The starting design was a 125-residue nanobody modelled against a DUF3846 domain-containing protein from Streptomycetaceae, with all three CDRs on or around one target strand.

Target: MTITPSALLITPEADVVPVDLPVGSGDRLTVMYAVIRCRSVDVVALTDRLDMWLDDEGLYTQPVNLVATALARRFGRTYQAYHGPVLLTGGADEEGETVPLSKDKVLALLASLMDL

Starting design: QVQLVESGGGSVQAGGSLRLSCAASGSTGRINALGWFRQAPGKEREGVAALNRRIGKTYYADSVKGRFTVSLDNAKNTVYLQMNSLKPEDTALYYCAADSGTLRQMFEFVDAEYWGQGTQVTVSA

Residues are numbered sequentially along each chain, without an antibody numbering scheme. CDR1 hydrogen bonded to the backbone of that strand, Val41 to Thr47. CDR2 met the target's Asp42, Trp53 and Asp56, while CDR3 reached from the strand to its helical Leu59 and Tyr60 and loop residues Arg77 and Gln80. All structures and binding effects here were computed, and none was measured. Each mutant was compared with the parent sequence, the best design up to that point.

S100A/Q105L changed two CDR3 residues. Ser100 had hydrogen bonded to target Arg77 and, backbone to backbone, to Ala45; Gln105 had rested on target Gln80. The mutant was predicted to bind more weakly. Ala100 kept only the backbone bond, and Leu105 still lay against Gln80. Leucine may suit that polar neighbour poorly, though the mutations were not separated.

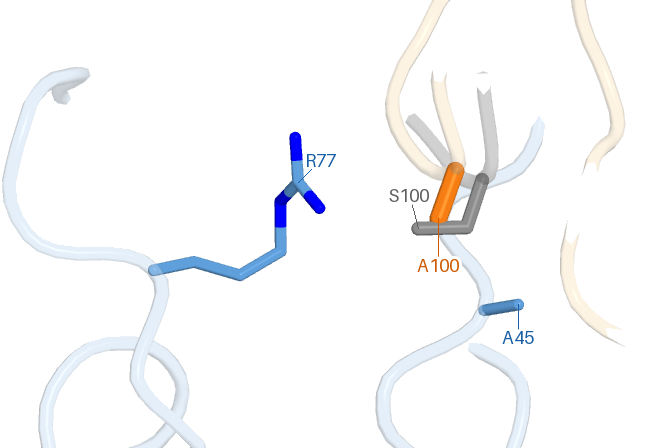
S100A beside target Ala45 and Arg77, with the old side chain gray, the new one orange and target residues blue. Only one of the repeated predictions is pictured each time, with dashes for its possible hydrogen bonds; some don't hold up in repeat predictions, and the text doesn't count them.

Q105L/M106L replaced Gln105, the partner of target Gln80, and its CDR3 neighbour Met106, which had no lasting target contact. Predicted binding was greatly reduced. The nanobody could not be placed reliably, so no contacts explained the drop, and the parent sequence was kept.

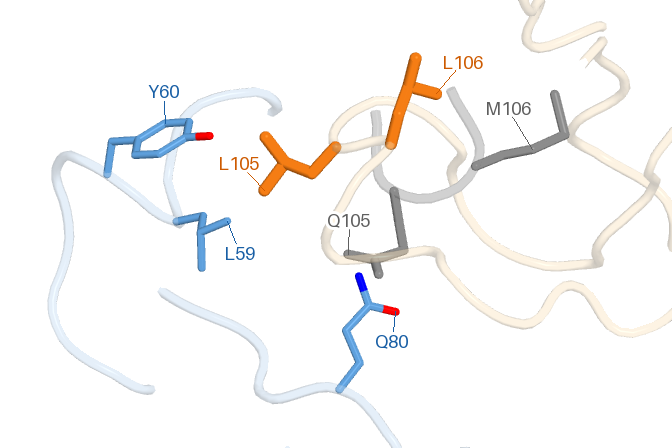
Q105L/M106L near target Leu59, Tyr60 and Gln80.

N52E/L103V altered two residues that hydrogen bonded to target Asp42: Asn52 in CDR2 and, through its backbone, Leu103 in CDR3. This mutant was predicted to bind much more weakly. Glu52 put a negative charge beside Asp42, and Val103 fell out of steady contact. Repulsion between the carboxylates probably contributed.

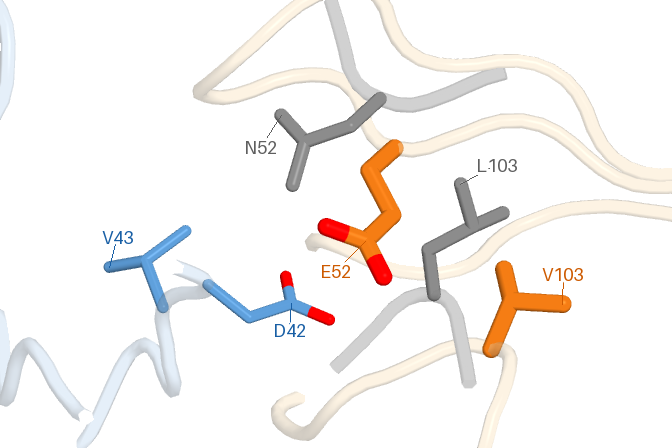
N52E/L103V with target Asp42 and Val43.

In R30I/K57S, CDR1's Arg30 had lain along target Ala45, Thr47 and Asp48 and bonded to the backbone of Ala45 and Leu46. CDR2's Lys57 had a hydrogen bond to target Ser40 and a salt bridge to Asp56. Predicted binding was reduced. Ile30 still touched Ala45 and Thr47 but offered no side-chain hydrogen bonds, and Ser57 lost hold of the target. Either loss could have mattered.

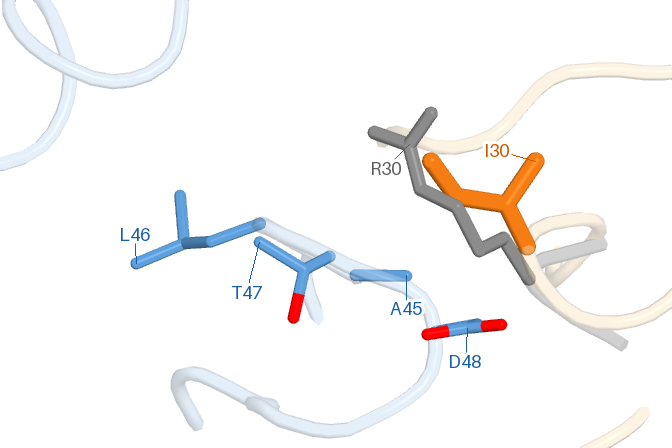
R30I with target Ala45, Leu46, Thr47 and Asp48.

R54Q/S100A paired removal of the Ser100 hydroxyl, which had bonded to target Arg77, with a CDR2 mutation. Arg54 had contacted target Val43, Trp53 and Ala92, formed a salt bridge with Asp51, and hydrogen bonded to Thr98 and the Gly96 backbone. Much weaker binding was predicted. Gln54 still touched Trp53 and Ala92, but its only polar link was a hydrogen bond to Asp51; Ala100 kept its backbone bond. This site probably suits arginine's long stem and charged tip.

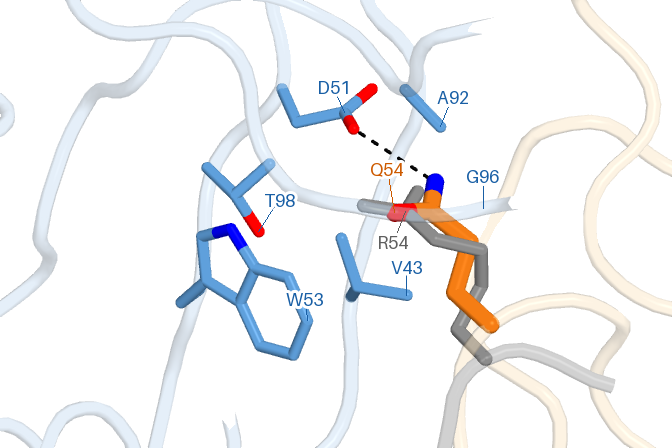
R54Q among target Val43, Asp51, Trp53, Ala92, Gly96 and Thr98.

N52S/S100A shortened the binder side chains that had hydrogen bonded to target Asp42 and Arg77, respectively. Predicted binding was essentially unchanged, and the parent sequence stayed. Ser52 only grazed Asp42, but the binder's Asn32 picked up a hydrogen bond to it, perhaps compensating. Ala100 nestled against target Ala45. Its apparent tolerance here pointed toward Q105L and R54Q as the causes of the earlier losses with S100A.

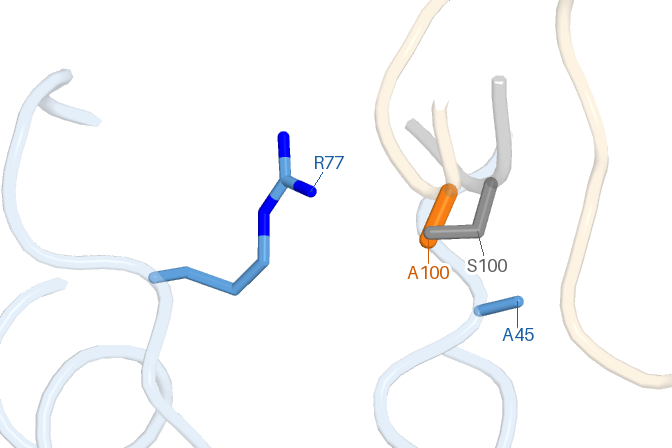
S100A next to target Ala45 and Arg77.

N52Y/I55V changed CDR2 at Asn52, the partner of target Asp42, and at Ile55, which had leaned on target Val41 and Trp53. The mutant was predicted to bind far more weakly. No dependable pose emerged. A tyrosine ring may have crowded position 52, but there were no contacts to confirm this.

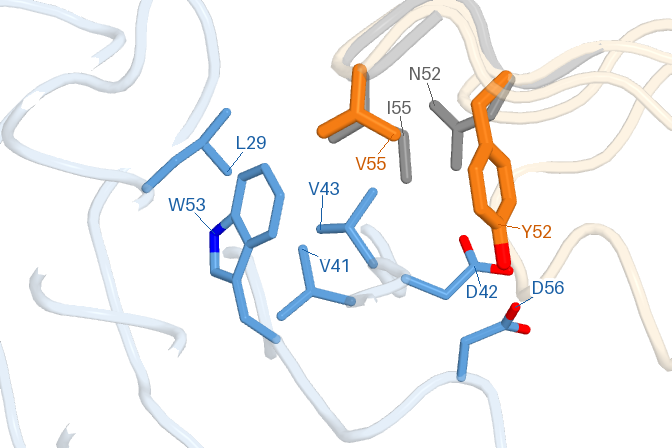
N52Y/I55V laid onto the parent's pose, with target Leu29, Val41, Asp42, Val43, Trp53 and Asp56.

N52R/F109L again replaced Asn52 opposite target Asp42, along with CDR3's Phe109, which had covered target Leu59. Predicted binding fell sharply. The placement was again too uncertain to interpret. Arginine complements aspartate in charge, but its bulk, or the loss of the Phe109 ring, may have outweighed that.

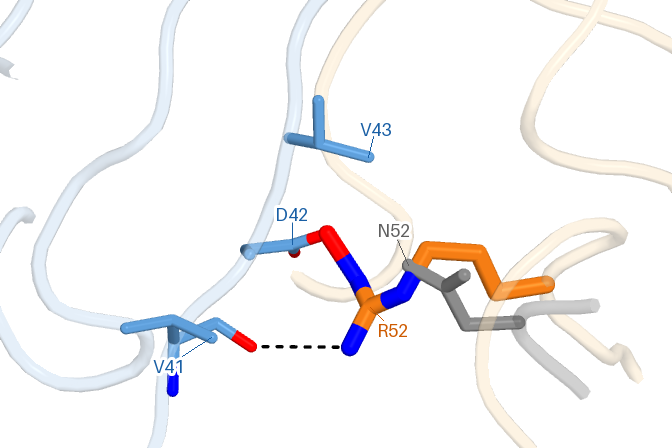
N52R with target Val41, Asp42 and Val43.

I55M/T102V exchanged Ile55, against target Val41 and Trp53, and CDR3's Thr102, against target Asp42. The prediction was for weaker binding. Met55 kept both partners, and Val102 added target Leu54 and Tyr82, while the binder's Arg30, Asn32 and Arg54 each lost some packing. A nonpolar valine beside Asp42 may have been unfavorable, but the contacts gave no clear answer.

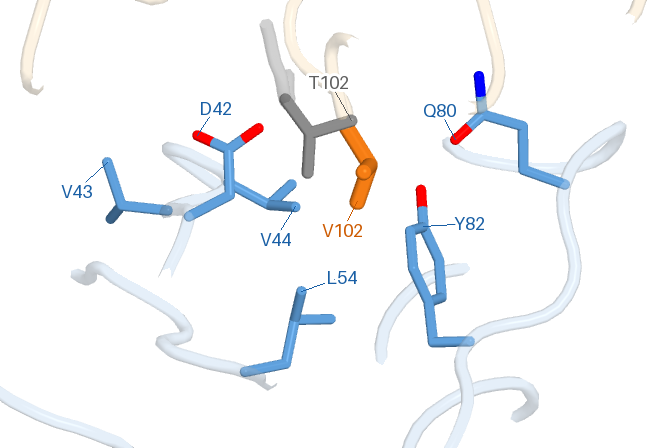
T102V among target Asp42, Val43, Val44, Leu54, Gln80 and Tyr82.

I55V/Y59F trimmed two CDR2 residues. Ile55 had touched target Val41 and Trp53, and Tyr59 had hydrogen bonded to target Asp56. This mutant was predicted to bind more tightly and became the parent sequence. Val55 kept only Trp53, and Phe59 scarcely reached Asp56, so the contacts did not explain the gain. The presence of I55V did suggest that Tyr52 had been the trouble in N52Y/I55V.

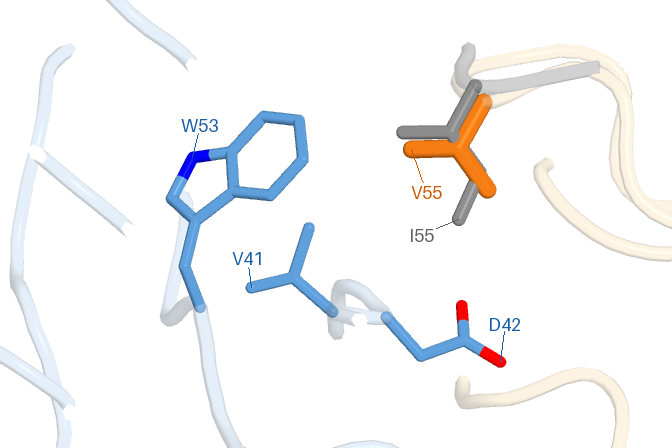
I55V with target Val41, Asp42 and Trp53.

V55Y/L103R replaced Val55, which sat on target Trp53, and Leu103, whose backbone bonded to target Asp42. Predicted binding was reduced. Tyr55 stayed on Trp53, and Arg103 formed salt bridges with target Asp42 and Asp56, but the backbone bond disappeared. The new charge pairs may not have repaid that loss, or tyrosine may have been too large.

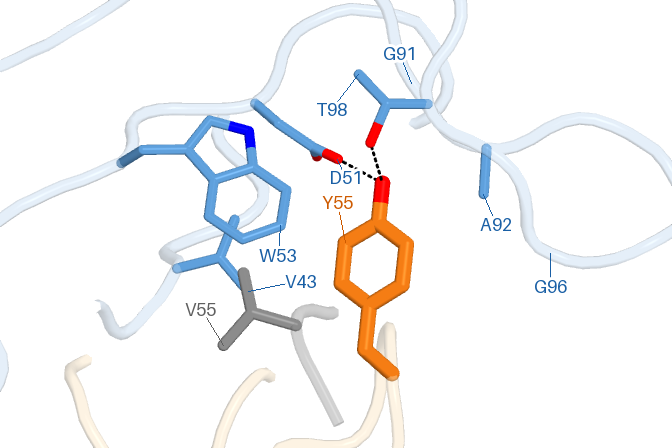
V55Y with target Val43, Asp51, Trp53, Gly91, Ala92, Gly96 and Thr98, the parent laid onto the mutant's pose.

D99S/S100A changed two CDR3 partners of target Arg77: Asp99 had formed a salt bridge with it and Ser100 a hydrogen bond. Predicted binding was improved, and this became the parent sequence, carrying I55V/Y59F with it. Ser99 only brushed Arg77, Ala100 kept the backbone bond to target Ala45, and the binder's Arg104 gained contact with target Leu59. The lost polar links were evidently dispensable, possibly because the binder's Glu113 still paired with Arg77, but the source of the gain was unclear.

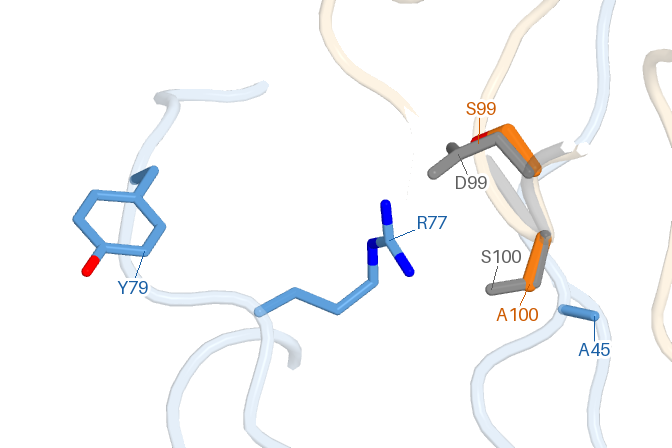
D99S/S100A with target Ala45, Arg77 and Tyr79.

N52K/L103Y enlarged Asn52 and Leu103, both hydrogen bonded to target Asp42. The mutant was predicted to bind much more weakly. Tyr103 kept the backbone bond, but Lys52 bonded instead to target Ser40, Asp56 and the Val41 backbone, and the binder's Val55 came off target Trp53. As with the other large residues at position 52, lysine may have been hard to fit without disturbing CDR2.

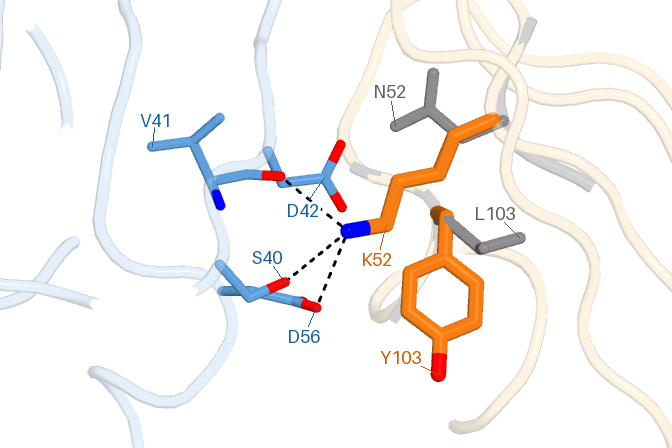
N52K/L103Y with target Ser40, Val41, Asp42 and Asp56.

R30S/D111P replaced Arg30, which ran along target Ala45 to Asp48, and CDR3's Asp111, which had only skimmed target Gln80. Weaker binding was predicted. Ser30 made just glancing contact, Pro111 made none that lasted, and the binder's Gln105 slipped off Gln80. Losing arginine's bonds to the target backbone was a plausible cause, although proline could also have strained CDR3.

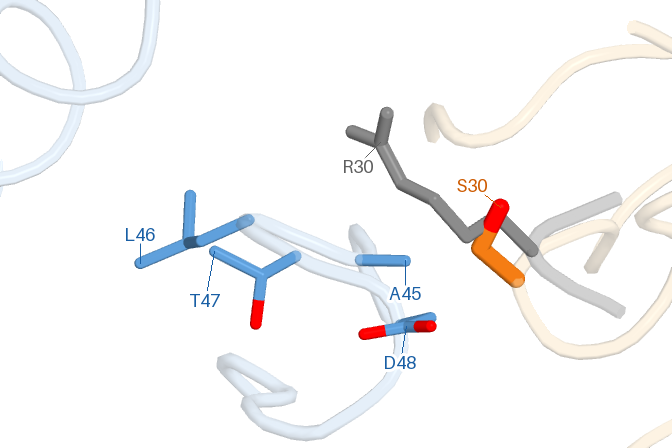
R30S with target Ala45, Leu46, Thr47 and Asp48.

R30G/F109S removed the Arg30 side chain from the target strand and the Phe109 ring from target Leu59. Predicted binding was greatly reduced. Gly30 only grazed target Arg77, Ser109 lost steady contact, and the nanobody shifted, breaking the bond between its Ala100 and target Ala45. The two original residues probably helped hold the pose from separate sides.

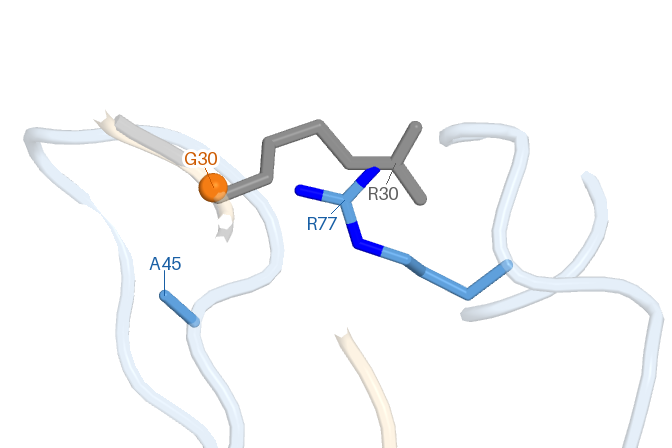
R30G with target Ala45 and Arg77, the parent laid onto the mutant's pose.

K57R/F59Y altered Lys57, bonded to target Ser40 and Asp56, and Phe59, which scarcely reached Asp56. Predicted binding was about the same, so the parent sequence was retained. Arg57 kept the hydrogen bond and salt bridge, and Tyr59 recovered its hydrogen bond to Asp56. Either basic residue seemed to serve at position 57, and the restored hydroxyl brought no evident benefit.

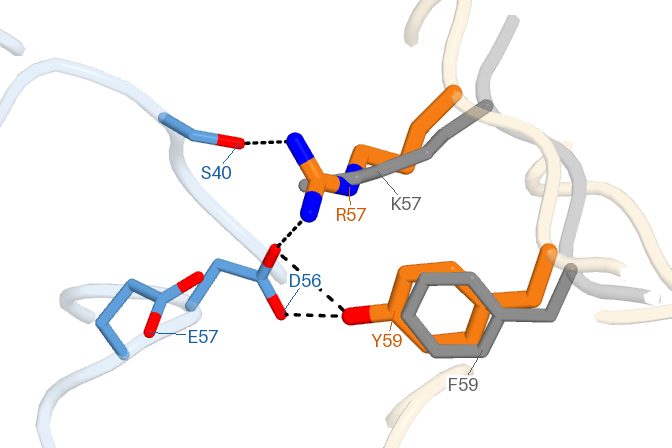
K57R/F59Y with target Ser40, Asp56 and Glu57.

The best design overall was I55V/Y59F/D99S/S100A, which had a confidently modelled interface and was predicted to bind much more tightly than the starting design.

Final design: QVQLVESGGGSVQAGGSLRLSCAASGSTGRINALGWFRQAPGKEREGVAALNRRVGKTFYADSVKGRFTVSLDNAKNTVYLQMNSLKPEDTALYYCAASAGTLRQMFEFVDAEYWGQGTQVTVSA

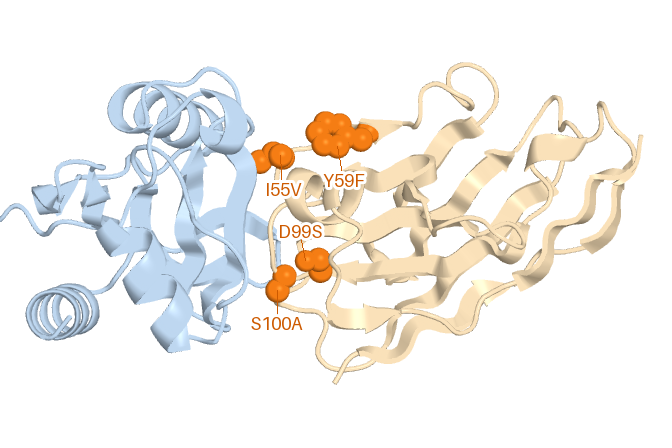
The whole final complex, with the target pale blue, the binder pale orange and side chains that differ from the start as orange spheres.

The predictions favored a binder that gripped the target strand through hydrogen bonds: binder Arg30, Asn32 and Ala100 to its backbone, and Asn52 and the Leu103 backbone to Asp42. Long, basic side chains suited the surrounding acidic sites, with binder Arg54 at target Asp51 and Trp53, and Arg104 and Lys57 (or arginine) at target Asp56. Binder Phe109 covered target Leu59, while Gln105, Glu108 and Glu113 gave polar partners to target Gln80, Tyr60 and Arg77. Modest side chains sufficed elsewhere: valine at binder position 55 against Trp53, and serine and alanine at 99 and 100.

Because mutations came in pairs, individual effects remained inferences. With that caveat, the predictions favored keeping binder position 52 small and neutral, and argued against shortening Arg30, Arg54 or Phe109, replacing Leu103, or putting leucine at 105. Extra salt bridges were no guarantee of tighter predicted binding.